The target was the GxxExxY protein from unclassified candidate division Zixibacteria.

Target sequence: MTIKELQDQIVEAALEVHKNMGLGFPESAYTQALAYELDLRKIEYERKKNIKLSYKGSVAGEYTLEFVVKNSIIVMLKSGESINDTDESKMRGFLKATKLNLGMIMDFGKEVLEIKNVTR

Starting nanobody, numbered sequentially along the chain: EVQLLESGGGLVQPGGSLRLSCAASGFTLSYHYMSWVRQAPGKGPEWVSGINSGTDKAYYADSVKGRFTISRDNSKNTLYLQMNSLRAEDTAVYYCAEGYILNNQLLLRYRGQGTLVTVSS

Structure prediction before any mutation:
């Protein structure tokens, strides 16, 4: 499965979630629904993956990634806020720390599902 | 297999009206955010209007707001676009589509073959 094909499958799952849930739920609800949809589609993922940012052998920070899909794509969800530069900067940091190349930020809080790709 | 079949296009004078239809098969329109998207010759796709699944809330591009009306008939699994006060700049092939926004661009998952609307004197 190519990264493009995996990306497309994640979009399909997110669209199903967005369609069925509609607007007005907290981020955690969309997160649970996306996890369930990925399970139904037999798409492997890791939830709540802890990562540590190192500086000269010391832990400079510790972060929890909500989704890492097939060890390839980091997924971040929002529910009603616009995707902004802070979100993109945070994702870029996660990509650097994990050595992954693609992140997807998804906003479920608008009438049309909005996705922003972030590359390292 | 999903099929979306647009119809109702034609040649019309400026100020005139047309009603476009999109009949769906293999695809239940009311389960999806559906859009009308148009493509003028030599240009990329432009989102025109959309209708939410479940709530029937409608949305419009600024260029058509007040002139176009999107609607859906669930019993016929058909999407409509009523176009009034047509202008030359509305000339395009119109597609019924499902899509999402990726990196500020509208991407289409499904669309039909389109129906041509020509607005000219």

All structures were computer models, and effects on binding were predicted by scoring their interfaces rather than measured.

## Round 1: Ser53→Gly

The binder substitution Ser53→Gly, in CDR2, left the ranking essentially unchanged. The starting design had no reliable placement on the target, and Gly53 made no consistent contact. The start remained the template, the best design so far and the basis for the next variant.

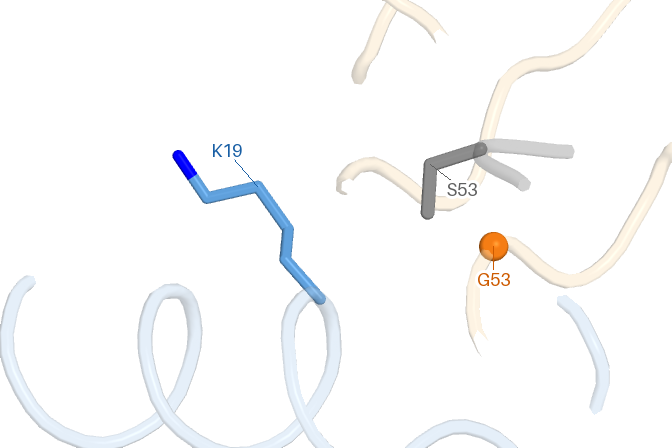
Ser53→Gly near target Lys19, with the old side chain in gray, the new in orange and the target in blue. Here and below, any dashes link polar atoms that lie close in one sampled model; only those that persist from model to model count as bonds in the text.

## Round 2: His32→Tyr

His32→Tyr in CDR1 ranked higher and became the template. The binder now adopted a defined pose, with Tyr32 against the target's helical residues Lys19 and Asn20. A less polar side chain may have better suited the hydrocarbon stem of the lysine.

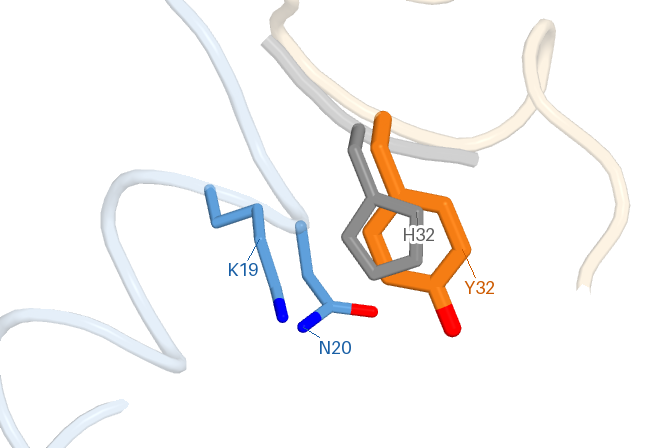
His32→Tyr beside target Lys19 and Asn20, with the old binder superimposed on the new pose.

## Round 3: Tyr33→Pro

Tyr33→Pro in CDR1 ranked lower. Tyr33 had contacted target His18, Lys19, Gly22, Leu23 and Glu111, hydrogen bonding to the backbones of Lys19 and Glu111. Proline retained only the Lys19 packing, and binder Tyr32 and Asn52 also lost contacts. Proline lacks both tyrosine's reach and a backbone NH, which probably explained the decline.

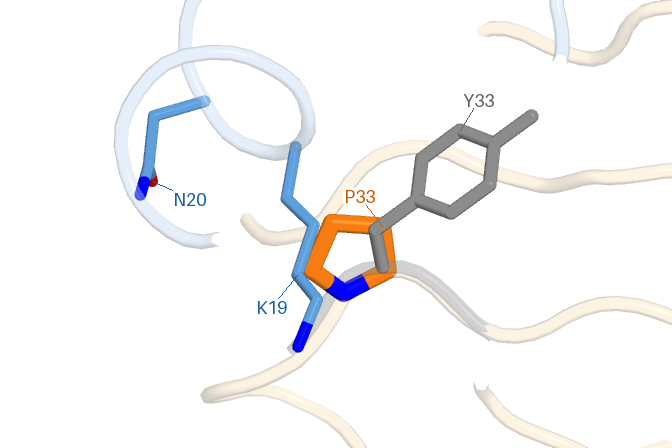
Tyr33→Pro beside target Lys19 and Asn20, with the old binder superimposed on the new pose.

## Round 4: Glu98→Asp

With Glu98→Asp in CDR3, the design ranked about level with the template, which was retained. Both acids formed a salt bridge with target Lys19, suggesting that charge mattered more than length, although binder Tyr32 and Tyr33 lost some packing.

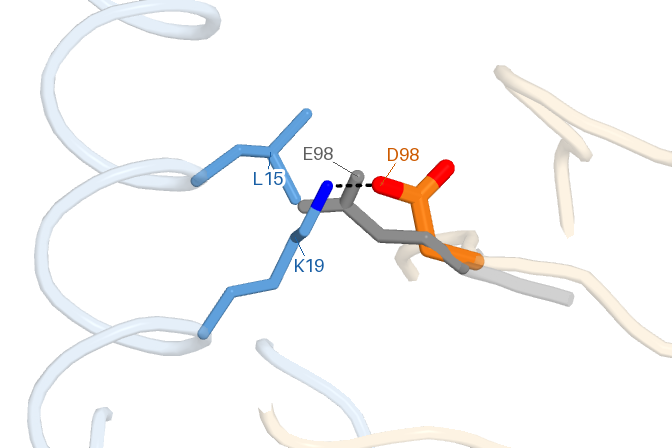
Glu98→Asp with target Leu15 and Lys19.

## Round 5: Asn52→Phe and Asn103→Ser

Combining Asn52→Phe in CDR2 with Asn103→Ser in CDR3 gave a design that ranked far lower. Asn52 had rested against target Gly22 and Leu23 and hydrogen bonded to the Leu23 backbone, while Asn103 had bonded to the backbones of target Ile115 and Asn117. The variant could not be placed reliably. Phenylalanine cannot reproduce an amide's hydrogen bonds, but this round did not separate the two effects.

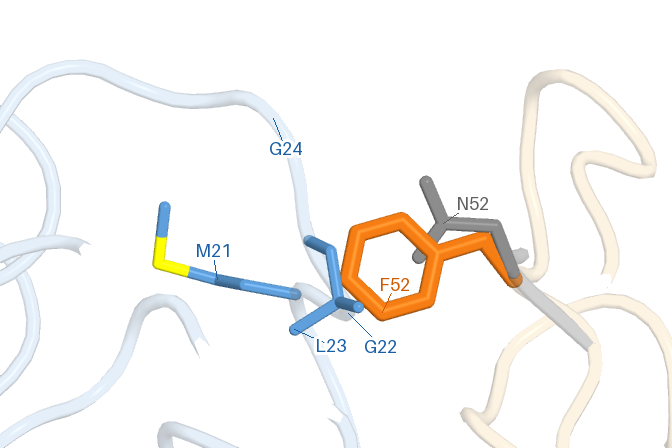
Asn52→Phe near target Met21 through Gly24, with the variant superimposed on the earlier pose.

## Round 6: Leu102→Gly and Asn104→Ser

The CDR3 pair Leu102→Gly and Asn104→Ser ranked far lower. Leu102 had packed against target Ile115, whereas Asn104 had only grazed target Glu114 and Lys116. The variant had no dependable pose. Glycine may have removed a hydrophobic support and loosened the loop, though neither substitution was tested alone.

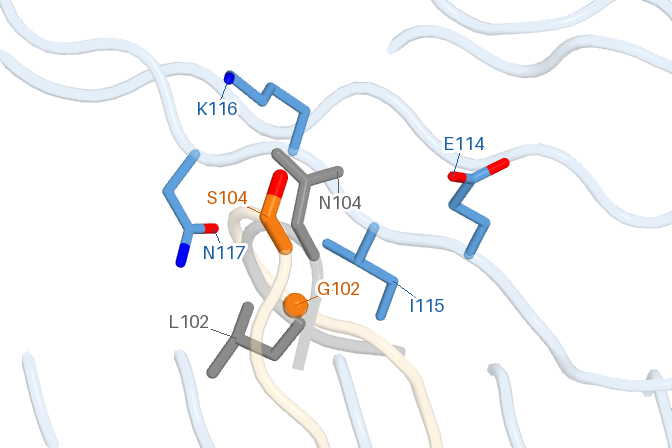
Leu102→Gly and Asn104→Ser with target Glu114 through Asn117.

## Round 7: Gly99→Ala

Gly99→Ala in CDR3 ranked higher and was carried forward. Both residues only brushed target Leu15, Val112 and Leu113, so direct contacts did not explain the gain. Nearby, binder Glu98 gained packing with target Leu15, while binder Tyr100 lost it with target Ile115. The added methyl group may have steadied the loop.

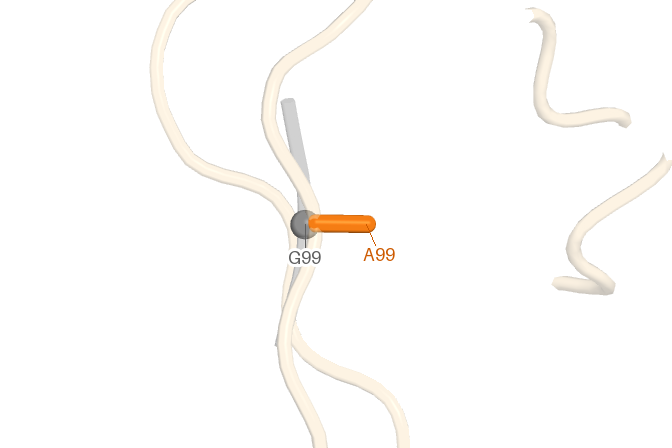
Gly99→Ala, with no target residue near enough to be drawn.

## Round 8: Ile101→Arg and Arg109→Phe

The variant carrying Ile101→Arg and Arg109→Phe, both in CDR3, ranked far lower. Arg101 preserved the backbone hydrogen bonds to target Leu113 and Ile115 but lost isoleucine's hydrophobic contact with Val112. Phe109 still lay against target Glu12 and Leu15, without the former salt bridge to Glu12. The pose also shifted, and either substitution could have contributed.

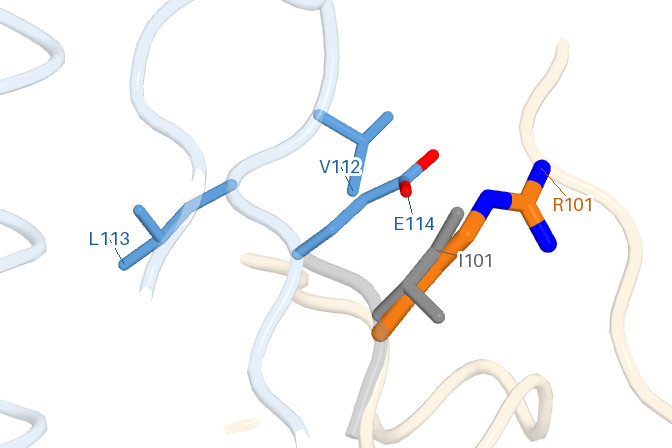
Ile101→Arg with target Val112, Leu113 and Glu114.

## Round 9: Asn103→Ser

On its own, Asn103→Ser ranked lower. Serine kept the hydrogen bonds to the backbones of target Ile115 and Asn117, leaving the decline unexplained by contacts.

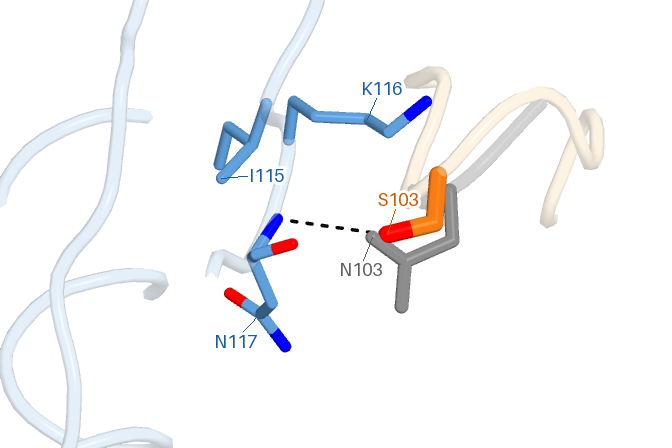
Asn103→Ser with target Ile115, Lys116 and Asn117.

## Round 10: Ala99→Ile

Ala99→Ile lowered the ranking. Isoleucine packed against target Val112, which alanine had scarcely reached, but CDR1 lost contacts: Tyr32 with target Asn20, and Tyr33 with target His18 and the Lys19 backbone. The branched side chain may have been too bulky for both loops to seat together.

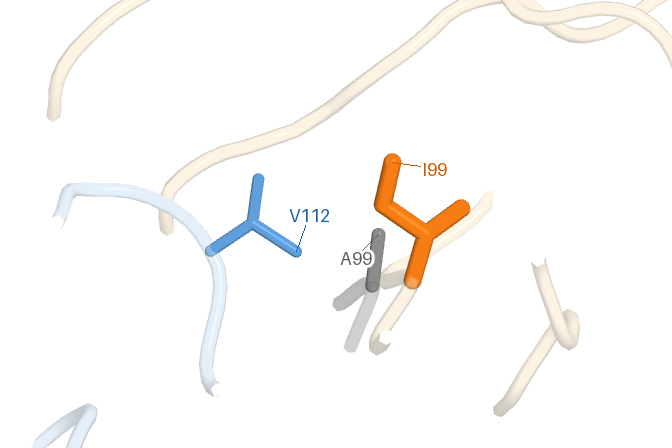
Ala99→Ile with target Val112.

## Round 11: Ser53→Gly

Applied to the current template, Ser53→Gly ranked lower. Ser53 had hydrogen bonded to the backbone of target Asn20, whereas glycine made no lasting contact, and binder Glu98 lost its packing with target Leu15. The same substitution had been neutral in round 1, plausibly because serine then had no settled interface to support.

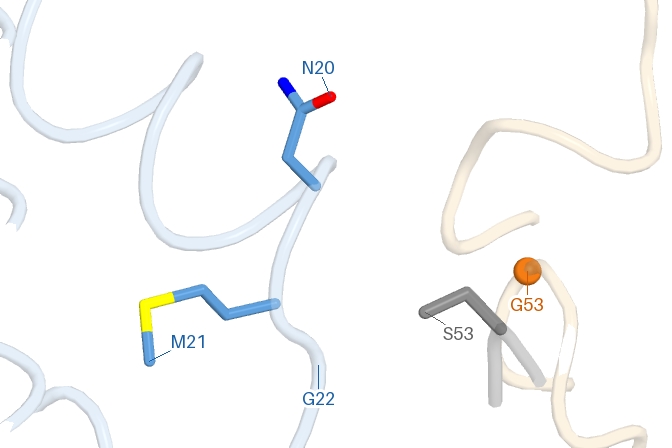
Ser53→Gly with target Asn20, Met21 and Gly22.

## Round 12: Tyr100→His and Leu102→Phe

Together, Tyr100→His and Leu102→Phe in CDR3 ranked lower. His100 retained contact with target Val11, Leu15 and Leu113, and Phe102 reached target Asn117 as well as Ile115, but binder Glu98 no longer packed against Leu15. Histidine may have been too polar for its hydrophobic patch, although its effect was not isolated.

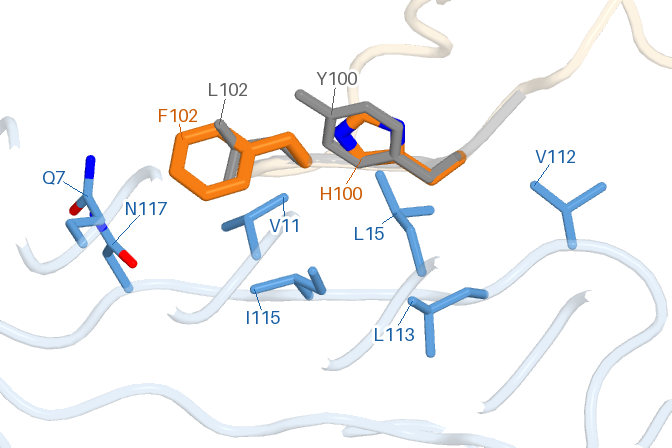
Tyr100→His and Leu102→Phe with target residues including Val11, Leu15, Leu113, Ile115 and Asn117.

## Round 13: Arg109→Ala

Arg109→Ala ranked higher and became the template. Arginine had packed against target Glu12 and Leu15 and formed a salt bridge with Glu12, but it also sat near the positively charged target Lys19. Alanine only skimmed Leu15. Relief of charge repulsion may have outweighed the lost contacts. Phenylalanine had also removed this charge in round 8, where Ile101→Arg could have masked any benefit.

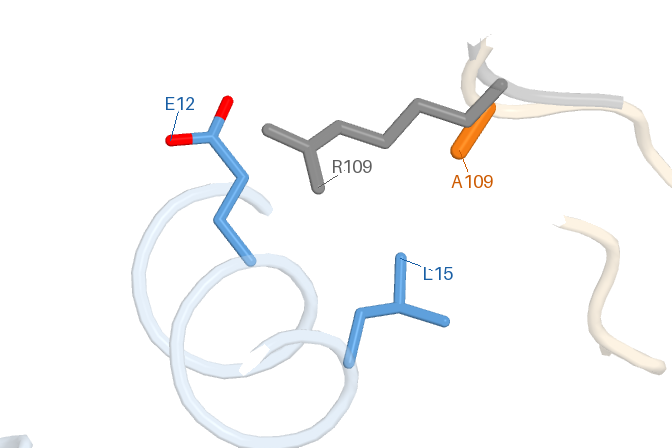
Arg109→Ala with target Glu12 and Leu15.

## Round 14: Asn52→Trp and Asn103→Ser

The combination of Asn52→Trp and Asn103→Ser ranked lower. Trp52 lay against target Gly22 but lost the hydrogen bond to the Leu23 backbone, and binder Tyr33 lost its packing with target His18. Ser103 preserved the existing hydrogen bonds. Because Asn103→Ser alone had already lowered the ranking, tryptophan's share was uncertain.

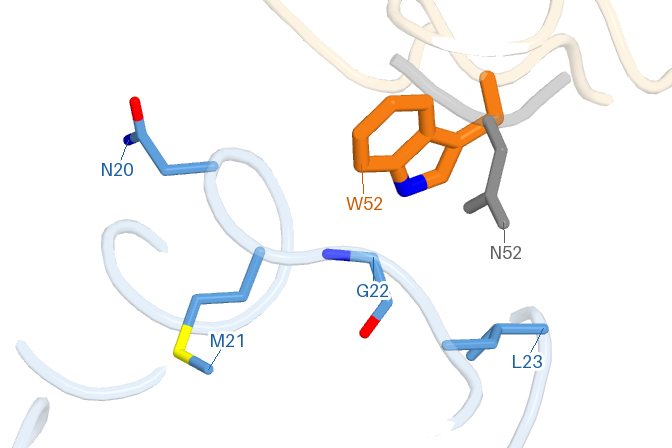
Asn52→Trp with target Asn20 through Leu23.

## Round 15: Tyr59→Leu

With Tyr59→Leu in CDR2, the design ranked far lower. Tyrosine had spanned Leu23 and Glu111, in separate target loops, whereas leucine reached only Glu111. Binder Tyr33 lost its packing with target His18 and its hydrogen bond to Glu111, and binder Asn52 lost its bond to Leu23. The aromatic ring thus appeared to support the surrounding contacts.

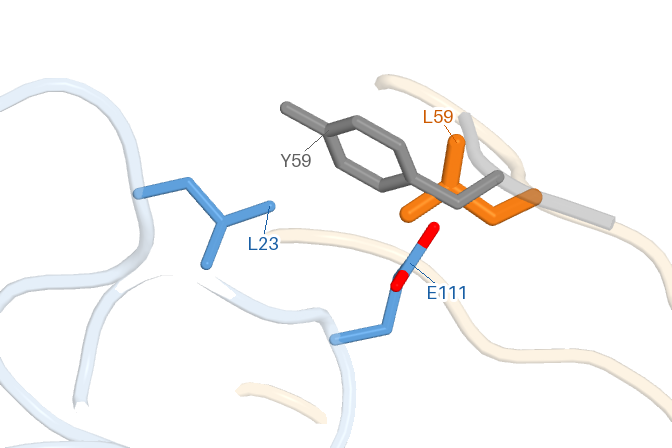
Tyr59→Leu with target Leu23 and Glu111.

## Round 16: Tyr31→Asp and Tyr32→Leu

The CDR1 pair Tyr31→Asp and Tyr32→Leu ranked higher and was kept. As before, position 32 packed against target Lys19 and Asn20 while position 31 touched them only lightly, so contacts did not account for the gain. Aspartate may have complemented the lysine's charge, or leucine may have fitted better, but neither could be credited alone.

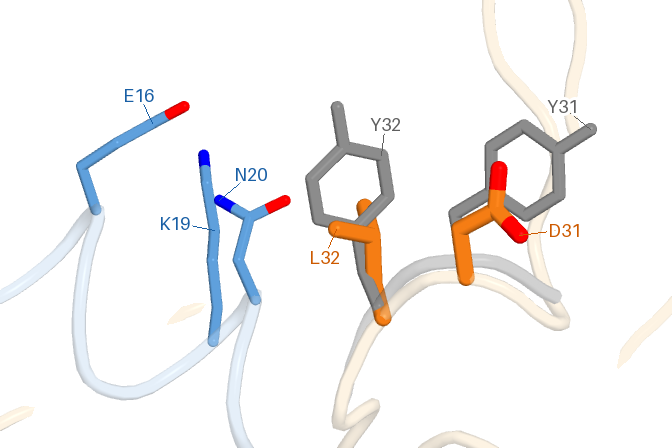
Tyr31→Asp and Tyr32→Leu with target Glu16, Lys19 and Asn20.

## Final design and target preferences

The round 16 design was the best overall, ranking far higher than the start, with a confidently predicted interface. It carried Tyr31→Asp, His32→Leu (by way of tyrosine), Gly99→Ala and Arg109→Ala.

Final sequence: EVQLLESGGGLVQPGGSLRLSCAASGFTLSDLYMSWVRQAPGKGPEWVSGINSGTDKAYYADSVKGRFTISRDNSKNTLYLQMNSLRAEDTAVYYCAEAYILNNQLLLAYRGQGTLVTVSS

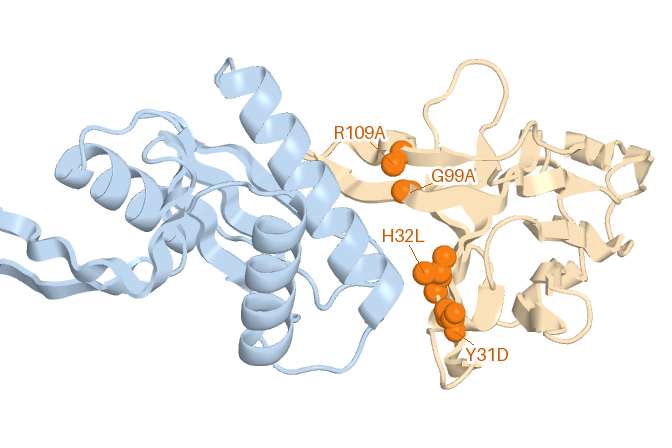
The final complex, with the target in pale blue, the binder in pale orange and side chains that differ from the start as orange spheres.

The predictions favored a binder whose CDR3 paired with a target strand, through backbone hydrogen bonds from Ile101 and Asn103 to the target stretch from Leu113 to Asn117. Hydrophobic side chains accompanied this pairing: Tyr100 against target Val11, Leu15 and Leu113, Ile101 against target Val112, and Leu102 against target Ile115. Asparagine was preferred to serine at binder position 103.

Around the target's helix end and loops, they favored aromatic Tyr33 and Tyr59 across target Leu23 and Glu111, with framework Trp47 against target Glu111 and Val112. Small polar Asn52 and Ser53 bonded to the target backbone, at Leu23 and Met21 respectively in the final model. Target Lys19 was best matched by an acid at binder position 98 and by leucine (tested only with Asp31) or tyrosine at 32. Alanine was preferred at 99 and 109.

The predictions argued against proline at binder position 33, glycine at 53, leucine at 59, bulk at 99 and a positive charge at 109. Large aromatics at 52, histidine at 100, arginine at 101 and glycine or phenylalanine at 102 also looked unfavorable, though that evidence came only from paired substitutions.